Aminoglycoside 6'-N-acetyltransferase is a bacterial enzyme that confers antibiotic resistance by acetylating aminoglycosides. The site considered here consists mainly of β-strands, whose exposed backbone and small residues lie among acidic, basic and hydrophobic side chains.

Target sequence: MELTGDRVLLRPTADGDAEILDRVVREPEVAAWWSPPPTGYQDKLAIVFDGEVIGAIQYGEETDPQFRRAGIDIFLTTRLRGRGLGADAVRTLARWLVRERGHHRLTIDPAAANTSAIRCYGKVGFKPVGVMRAYWHNAHSGAWEDGLLMDLLAHELT

Starting sequence of the 66-residue minibinder: MPDVTISNGYLTHEGVRYLVLGVLPFPSGEVKITVRNEDDPDDLRMFPVQVKNKEELEELKKEAVR

Predicted complex (target, then binder):
Amino acid sequence: MELTGDRVLLRPTADGDAEILDRVVREPEVAAWWSPPPTGYQDKLAIVFDGEVIGAIQYGEETDPQFRRAGIDIFLTTRLRGRGLGADAVRTLARWLVRERGHHRLTIDPAAANTSAIRCYGKVGFKPVGVMRAYWHNAHSGAWEDGLLMDLLAHELT
Amino acid sequence: MPDVTISNGYLTHEGVRYLVLGVLPFPSGEVKITVRNEDDPDDLRMFPVQVKNKEELEELKKEAVR
Repeated sequence: MELTGDRVLLRPTADGDAEILDRVVREPEVAAWWSPPPTGYQDKLAIVFDGEVIGAIQYGEETDPQFRRAGIDIFLTTRLRGRGLGADAVRTLARWLVRERGHHRLTIDPAAANTSAIRCYGKVGFKPVGVMRAYWHNAHSGAWEDGLLMDLLAHELT
Repeated sequence: MPDVTISNGYLTHEGVRYLVLGVLPFPSGEVKITVRNEDDPDDLRMFPVQVKNKEELEELKKEAVR
């Protein structure tokens, strides 16, 4: 599966991507919110810009017809911040989840303190739903910290 | 991972019972379970759970509904 955005390509991770993604996830400003996944990157999509792997994105799906939704997780190199690449990646996957997977509601759940991520998802059309208290453990602070649940209805996708 | 018990549409953590609002499985086997404290409607939380395979996921989904 390959998904083409305005500026990025989303593709299955390939051999050699893990080393690159390990370096990205260990960037100080990424590591503030992400730990290297213990199961590796094979279940994620690589985010490619100008032929370079710059991050990873994944989705989960709730299939119970009473509560149907999809959720998105993403990390991206800080080296290319301010260029709309994160928003493009999220929008690209969101469009596929709506159009091809038939979802009417999408969610994303950044750390509540991660204001740049929150602003990025707002550009796609995600809106705050509520603070999830003590949502994730921040190994740097040693504390359980809040997350912000955000959602987007299919007709709000920009 | 936090120590939780899920049964009959409820999640119990450290003696507190939460109503399960949703279950979001990821390909890694991580499942994000959105819950609300049944005695405090402003107490919204999400607990991660790890499943090993599809059979465990289906059992978790079964236990997560009333």

All structures and outcomes here are computed predictions rather than assay measurements.

On the binder's third strand, L24 lies against target G60, E61, R69, A70 and G71, P25 shares a backbone hydrogen bond with target E61, and F26 covers target Q58, Y59, G60 and D73. On its fourth strand, K32 forms salt bridges with target D73 and D109, while E30 sits near the like-charged D73. On its fifth, D43, L44 and M46 engage target M132, R133 and Y135. Each mutant is made from, and compared with, the current lead, initially this design.

## Mutant 1: L24→V and R45→A

The predicted affinity of the L24→V, R45→A mutant for the target decreases. Binder L24 originally fills the space around target G60, A70 and G71, whereas binder R45 only grazes target R133 and A134. The mutant cannot be placed reliably on the target. Valine may be too short to substitute for leucine, but the effects of the paired replacements cannot be separated, and neither is kept.

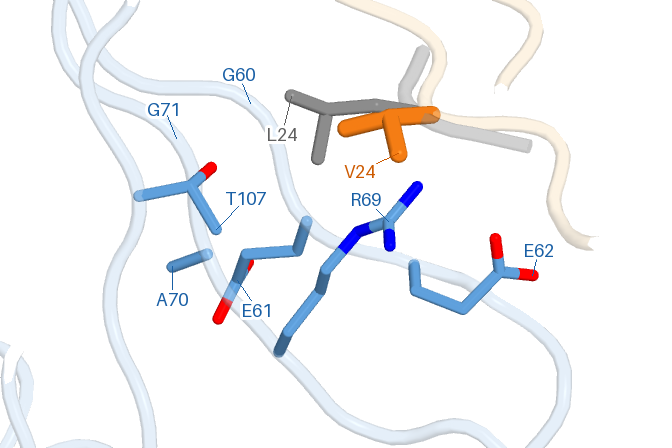
Binder L24→V near target G60, E61, R69, A70 and G71, with the old side chain gray, the new one orange and target residues blue. Only one of the repeated predictions is pictured each time, with dashes for its possible hydrogen bonds; some don't hold up in repeat predictions, and the text doesn't count them.

## Mutant 2: M46→V

All told, the M46→V mutant is predicted to bind more weakly. Binder M46 rests against target M132 and Y135, and with valine no dependable complex emerges. Methionine's long, flexible side chain probably reaches a hydrophobic surface that a short, branched one cannot. M46 stays.

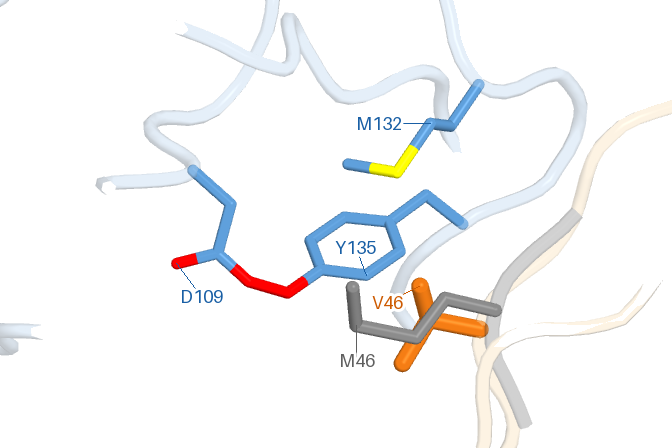
Binder M46→V beside target D109, M132 and Y135.

## Mutant 3: L44→Y

L44→Y is expected to leave the binder holding the target about as tightly as before. Leucine contacts target M132 and shares a backbone hydrogen bond with target R133, whereas tyrosine only brushes this stretch. Among other shifts, binder M46 gains a backbone hydrogen bond with target Y135, and binder L24 loses contact with target A70. Gains and losses plausibly cancel, and the starting design remains the current lead.

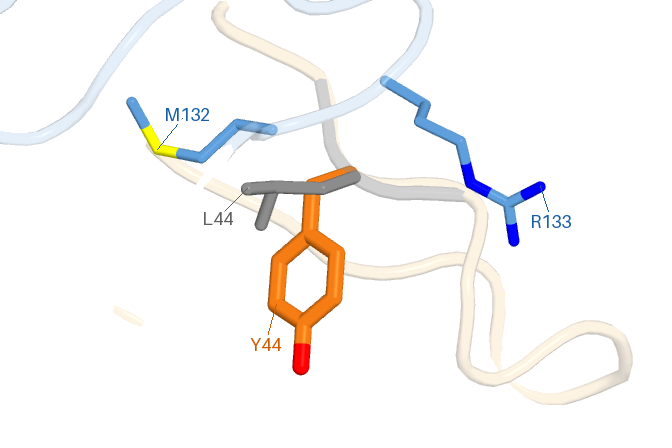
Binder L44→Y near target M132 and R133, with the old binder superimposed on the new pose.

## Mutant 4: L24→Y

Carrying L24→Y, the binder is predicted to attach less firmly. Leucine sits close to the target backbone at G60 and G71, and the tyrosine mutant has no well-defined placement. A rigid ring with a polar hydroxyl may fit this space poorly. The replacement is dropped.

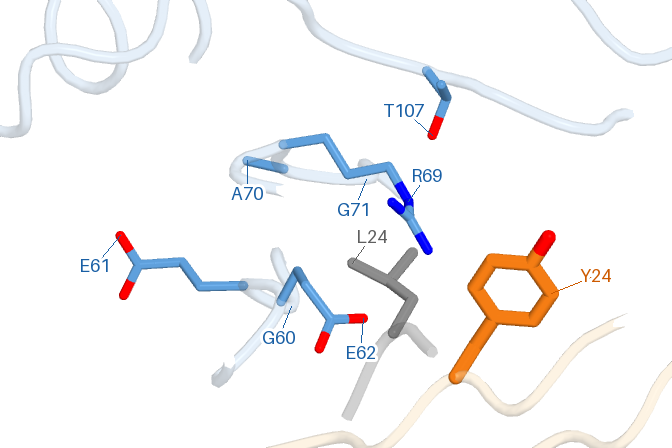
Binder L24→Y among target G60, E61, R69, A70 and G71.

## Mutant 5: V23→Y and K32→R

In this binder, V23→Y with K32→R boosts predicted binding. Where valine scarcely reaches target E62, binder Y23 lies against it and also hydrogen-bonds through its backbone to target R69. Binder R32 preserves lysine's salt bridges with target D73 and D109. Elsewhere, binder K61 gains a salt bridge with target E62, and target D73 no longer adjoins binder F26 or the like-charged binder E30. Added packing and reduced repulsion may both help, although this comparison isolates neither replacement. The double mutant becomes the current lead.

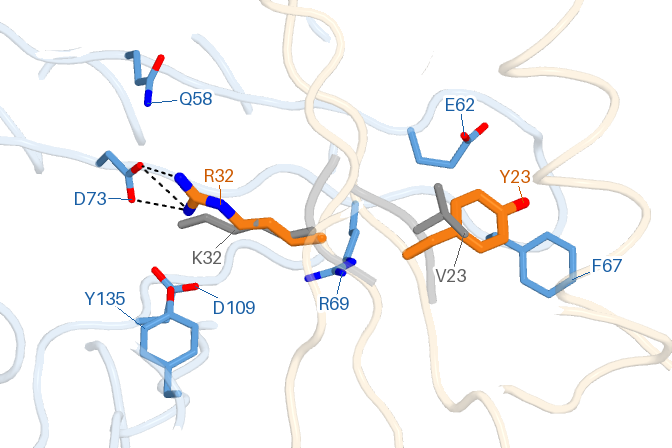
Binder V23→Y and K32→R with target E62, R69, D73 and D109.

## Mutant 6: D43→K

With D43→K introduced, the binder's computed affinity falls sharply. Binder D43 forms a salt bridge with target R133, and the mutant yields no trustworthy bound arrangement. Reversing the charge probably turns an attraction into a repulsion. Aspartate is retained.

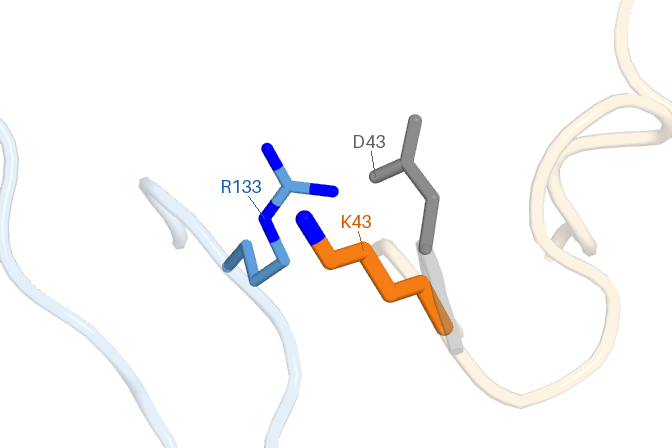
Binder D43→K beside target R133, with the mutant superimposed on the earlier design's pose.

## Mutant 7: L24→W

The L24→W mutant's predicted affinity decreases greatly. Leucine's fit against target G60, E61, R69 and A70 gives way to an uncertain complex. Taken with the tyrosine result, this suggests that the space accommodates a medium aliphatic side chain better than a bulky aromatic one. L24 stays.

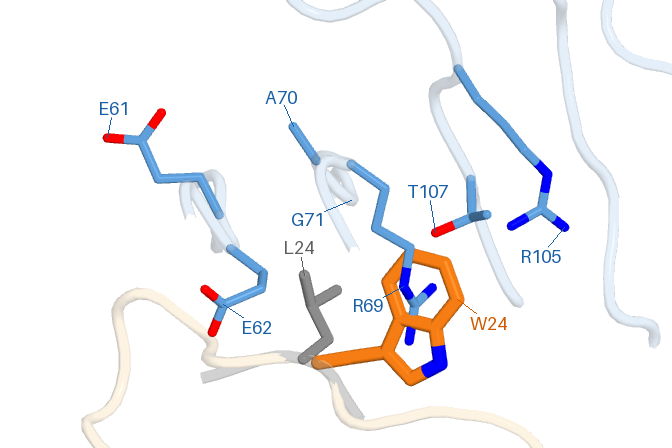
Binder L24→W near target E61, R69, A70 and G71, with the mutant overlaid on the earlier design's pose.

## Mutant 8: R45→L

Overall, the R45→L mutant is modelled as binding more weakly. Binder R45 only skims target M132, R133 and A134, yet the leucine mutant cannot be positioned with confidence. These light contacts do not explain the loss, which also cautions against blaming mutant 1 on L24→V alone. Arginine is kept.

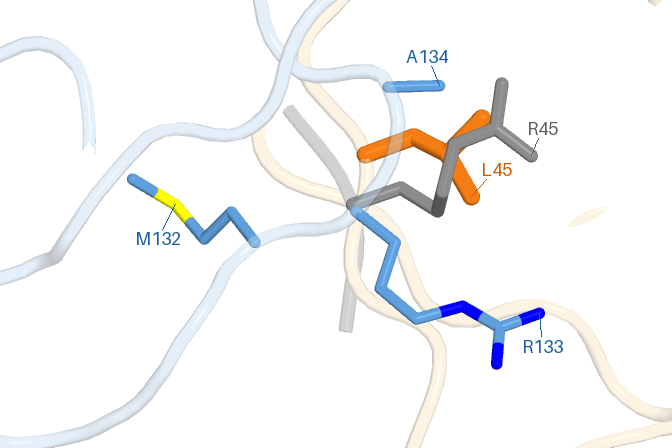
Binder R45→L alongside target M132, R133 and A134.

## Mutant 9: R32→K

R32→K is expected to leave the binder holding the target less tightly. Binder R32 bridges target D73 and D109, and restoring lysine while keeping binder Y23 leaves the binding mode unresolved. Arginine therefore contributes in this background. Since lysine makes the same salt bridges in the starting design, the advantage may lie in the reach and broader hydrogen-bonding surface of the guanidinium group. R32 remains.

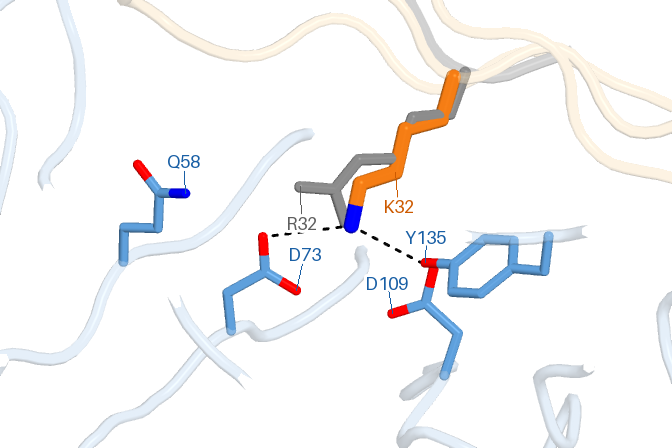
Binder R32→K with target Q58, D73, D109 and Y135.

## Mutant 10: P48→K

Carrying P48→K, the binder is predicted to attach far more firmly. Proline at this fifth-strand position has no persistent contact with the target, whereas lysine lies against target Y135. Lysine's methylene chain and positive charge both suit an aromatic ring, and removing proline may also regularize the strand. This mutant becomes the current lead.

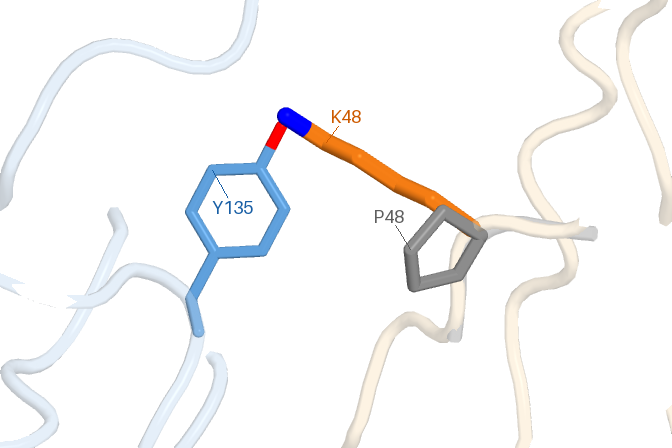
Binder P48→K beside target Y135.

## Mutant 11: D42→A

In this binder, D42→A does not appreciably alter predicted binding. The aspartate lies in a binder loop without a lasting target contact, and alanine merely grazes target R133. Unlike that of binder D43, this charge appears dispensable. The replacement is not carried forward.

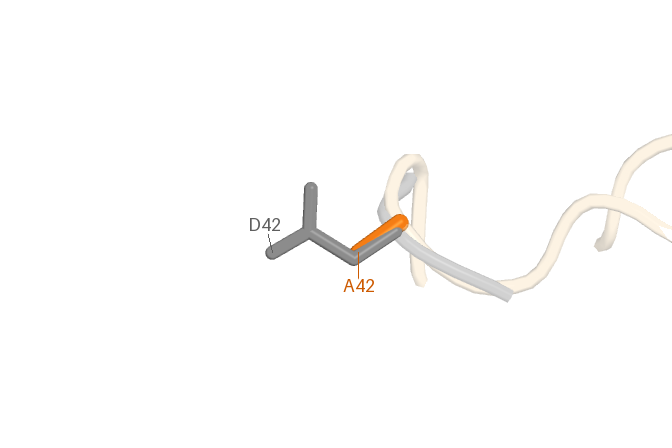
Binder D42→A, with no target residue near enough to be drawn.

## Mutant 12: P25→D

With P25→D introduced, computed affinity falls steeply. Aspartate keeps proline's backbone hydrogen bond with target E61 but loses its packing against target E62. Although new hydrogen bonds appear elsewhere, the salt bridges from binder R32 to target D109 and from binder D43 to target R133 disappear. A carboxylate beside two target glutamates may be repelled enough to shift the whole interface. P25 is retained.

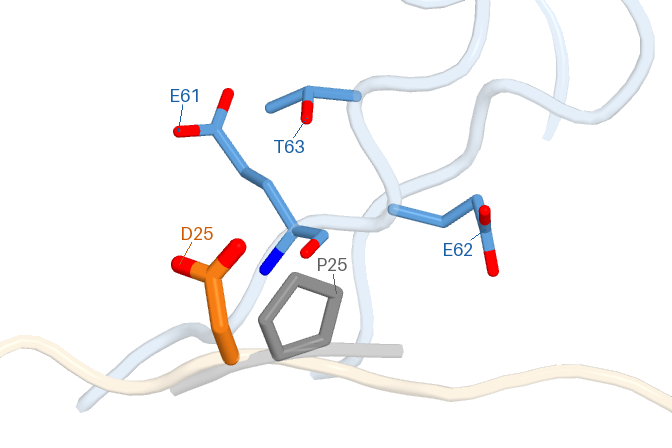
Binder P25→D next to target E61, E62 and T63.

## Mutant 13: R32→Y and K61→H

The predicted affinity of the R32→Y, K61→H mutant decreases greatly. In the current lead, binder R32 pairs with target D73 and D109, and K61 on the binder's helix pairs with target E62. No reliable complex is obtained for the mutant. Tyrosine and a largely neutral histidine would be poor partners for these acids, although their separate costs are unknown. Both are discarded.

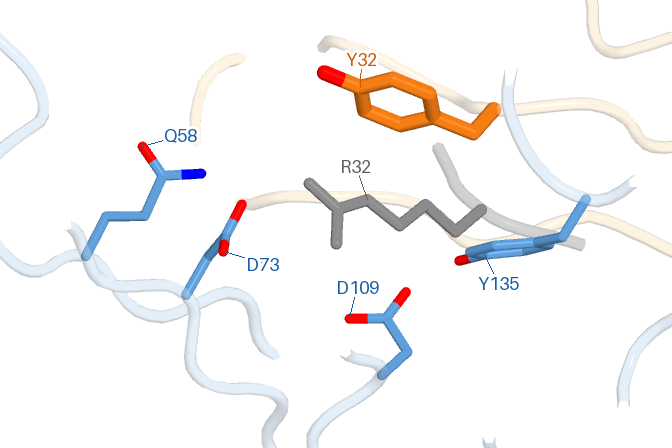
Binder R32→Y among target Q58, D73, D109 and Y135.

## Mutant 14: L24→S and P25→K

All told, the L24→S, P25→K mutant is predicted to bind far more weakly. The original pair covers target G60 to E62, R69 and A70, while the mutant's placement is uncertain. Small, polar serine probably gives up leucine's packing, and lysine lacks proline's backbone constraint, but either or both could be responsible. The current lead is unchanged.

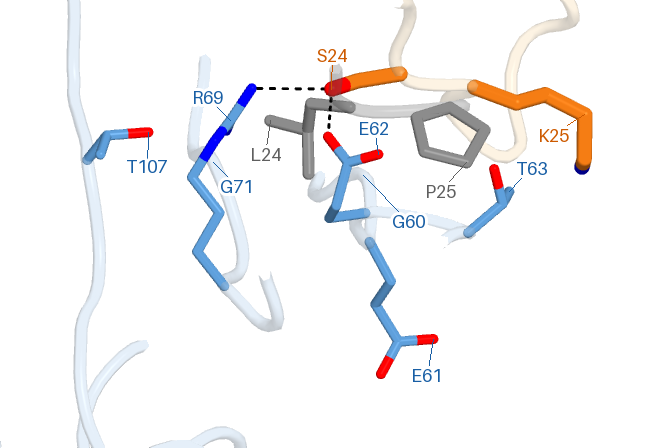
Binder L24→S and P25→K near target G60, E61, E62 and R69.

## Mutant 15: F26→I

F26→I is expected to leave the binder holding the target much less tightly. The phenyl ring lies across target Q58, Y59 and G60, and isoleucine gives no convincing bound structure. Because both side chains are hydrophobic, shape is the likely difference: a flat ring can cover the backbone that glycine leaves exposed. F26 stays.

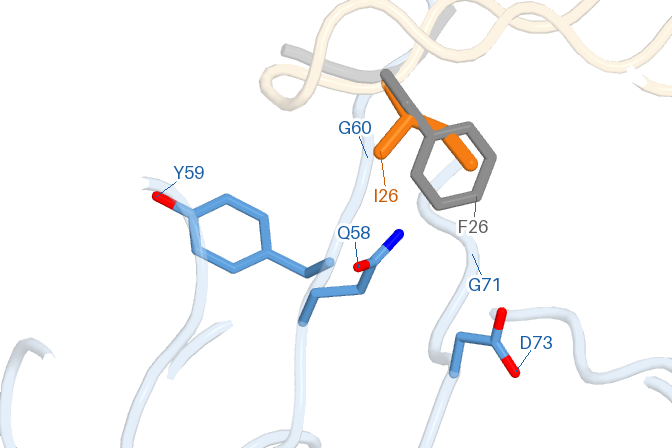
Binder F26→I with target Q58, Y59, G60 and D73.

## Mutant 16: P25→F

Carrying P25→F, the binder is predicted to attach far less firmly. The backbone hydrogen bond with target E61 survives, but the side chain now meets target T63 instead of E62. Despite new hydrogen bonds elsewhere, binder Y23, L44 and R45 lose their packing against target E62, G130 and R133, respectively. As aspartate also fares badly here, proline's compact, constrained ring may be what aligns the strand. Proline is kept.

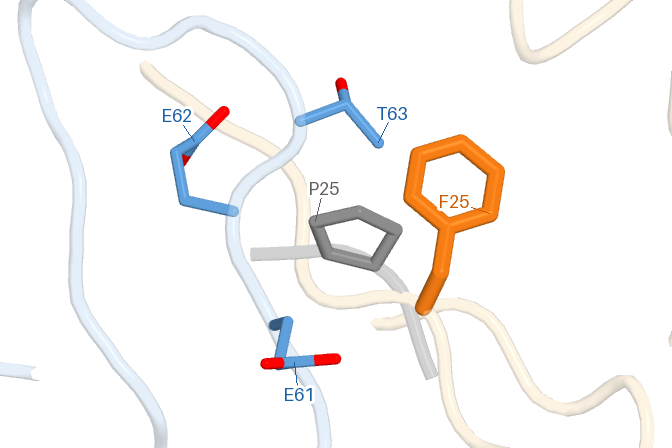
Binder P25→F beside target E61, E62 and T63.

## Mutant 17: G22→E

In this binder, G22→E boosts predicted binding. Glycine makes no sustained target contact, whereas glutamate rests against target R69 and forms salt bridges with both R69 and R105 of the target. It appears to extend the third strand's interface onto a basic patch of complementary charge. The replacement is carried forward.

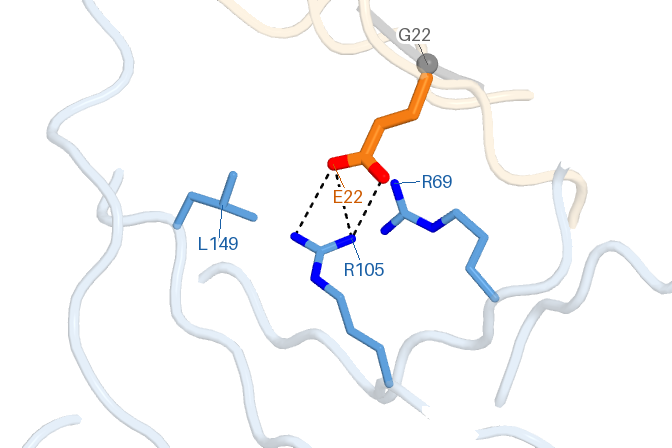
Binder G22→E with target R69, R105 and L149.

## The resulting interface

The best design combines G22→E, V23→Y, K32→R and P48→K, and is predicted to bind far more strongly than the starting design, through a confidently modelled interface.

Final sequence: MPDVTISNGYLTHEGVRYLVLEYLPFPSGEVRITVRNEDDPDDLRMFKVQVKNKEELEELKKEAVR

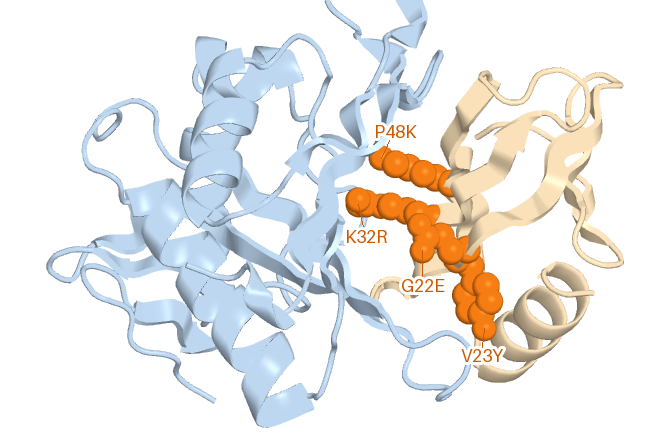
The final complex, with the target pale blue, the binder pale orange and side chains that differ from the start as orange spheres.

The predictions favor a closely fitting third strand on the binder: leucine at 24 over target G60 and G71, proline at 25 bonded to the backbone of target E61, and phenylalanine at 26 across target Q58 to G60. Tyrosine at 23 adds packing, although its own benefit is not established. On the fifth strand, they favor long side chains against target Y135, namely methionine at 46 and lysine at 48, together with arginine at 45. Binder position 44 tolerates tyrosine, and loop position 42 tolerates alanine.

Around this core, the predictions favor complementary charges: binder E22 for target R69 and R105, binder R32 for target D73 and D109, binder D43 for target R133 and, less certainly, binder K61 for target E62. They disfavor aromatic bulk at binder position 24, replacing the proline at 25, β-branched side chains at 26 or 46, and a positive charge at 43. Smaller residues at 24 also appear unfavorable, though they occur only in double mutants.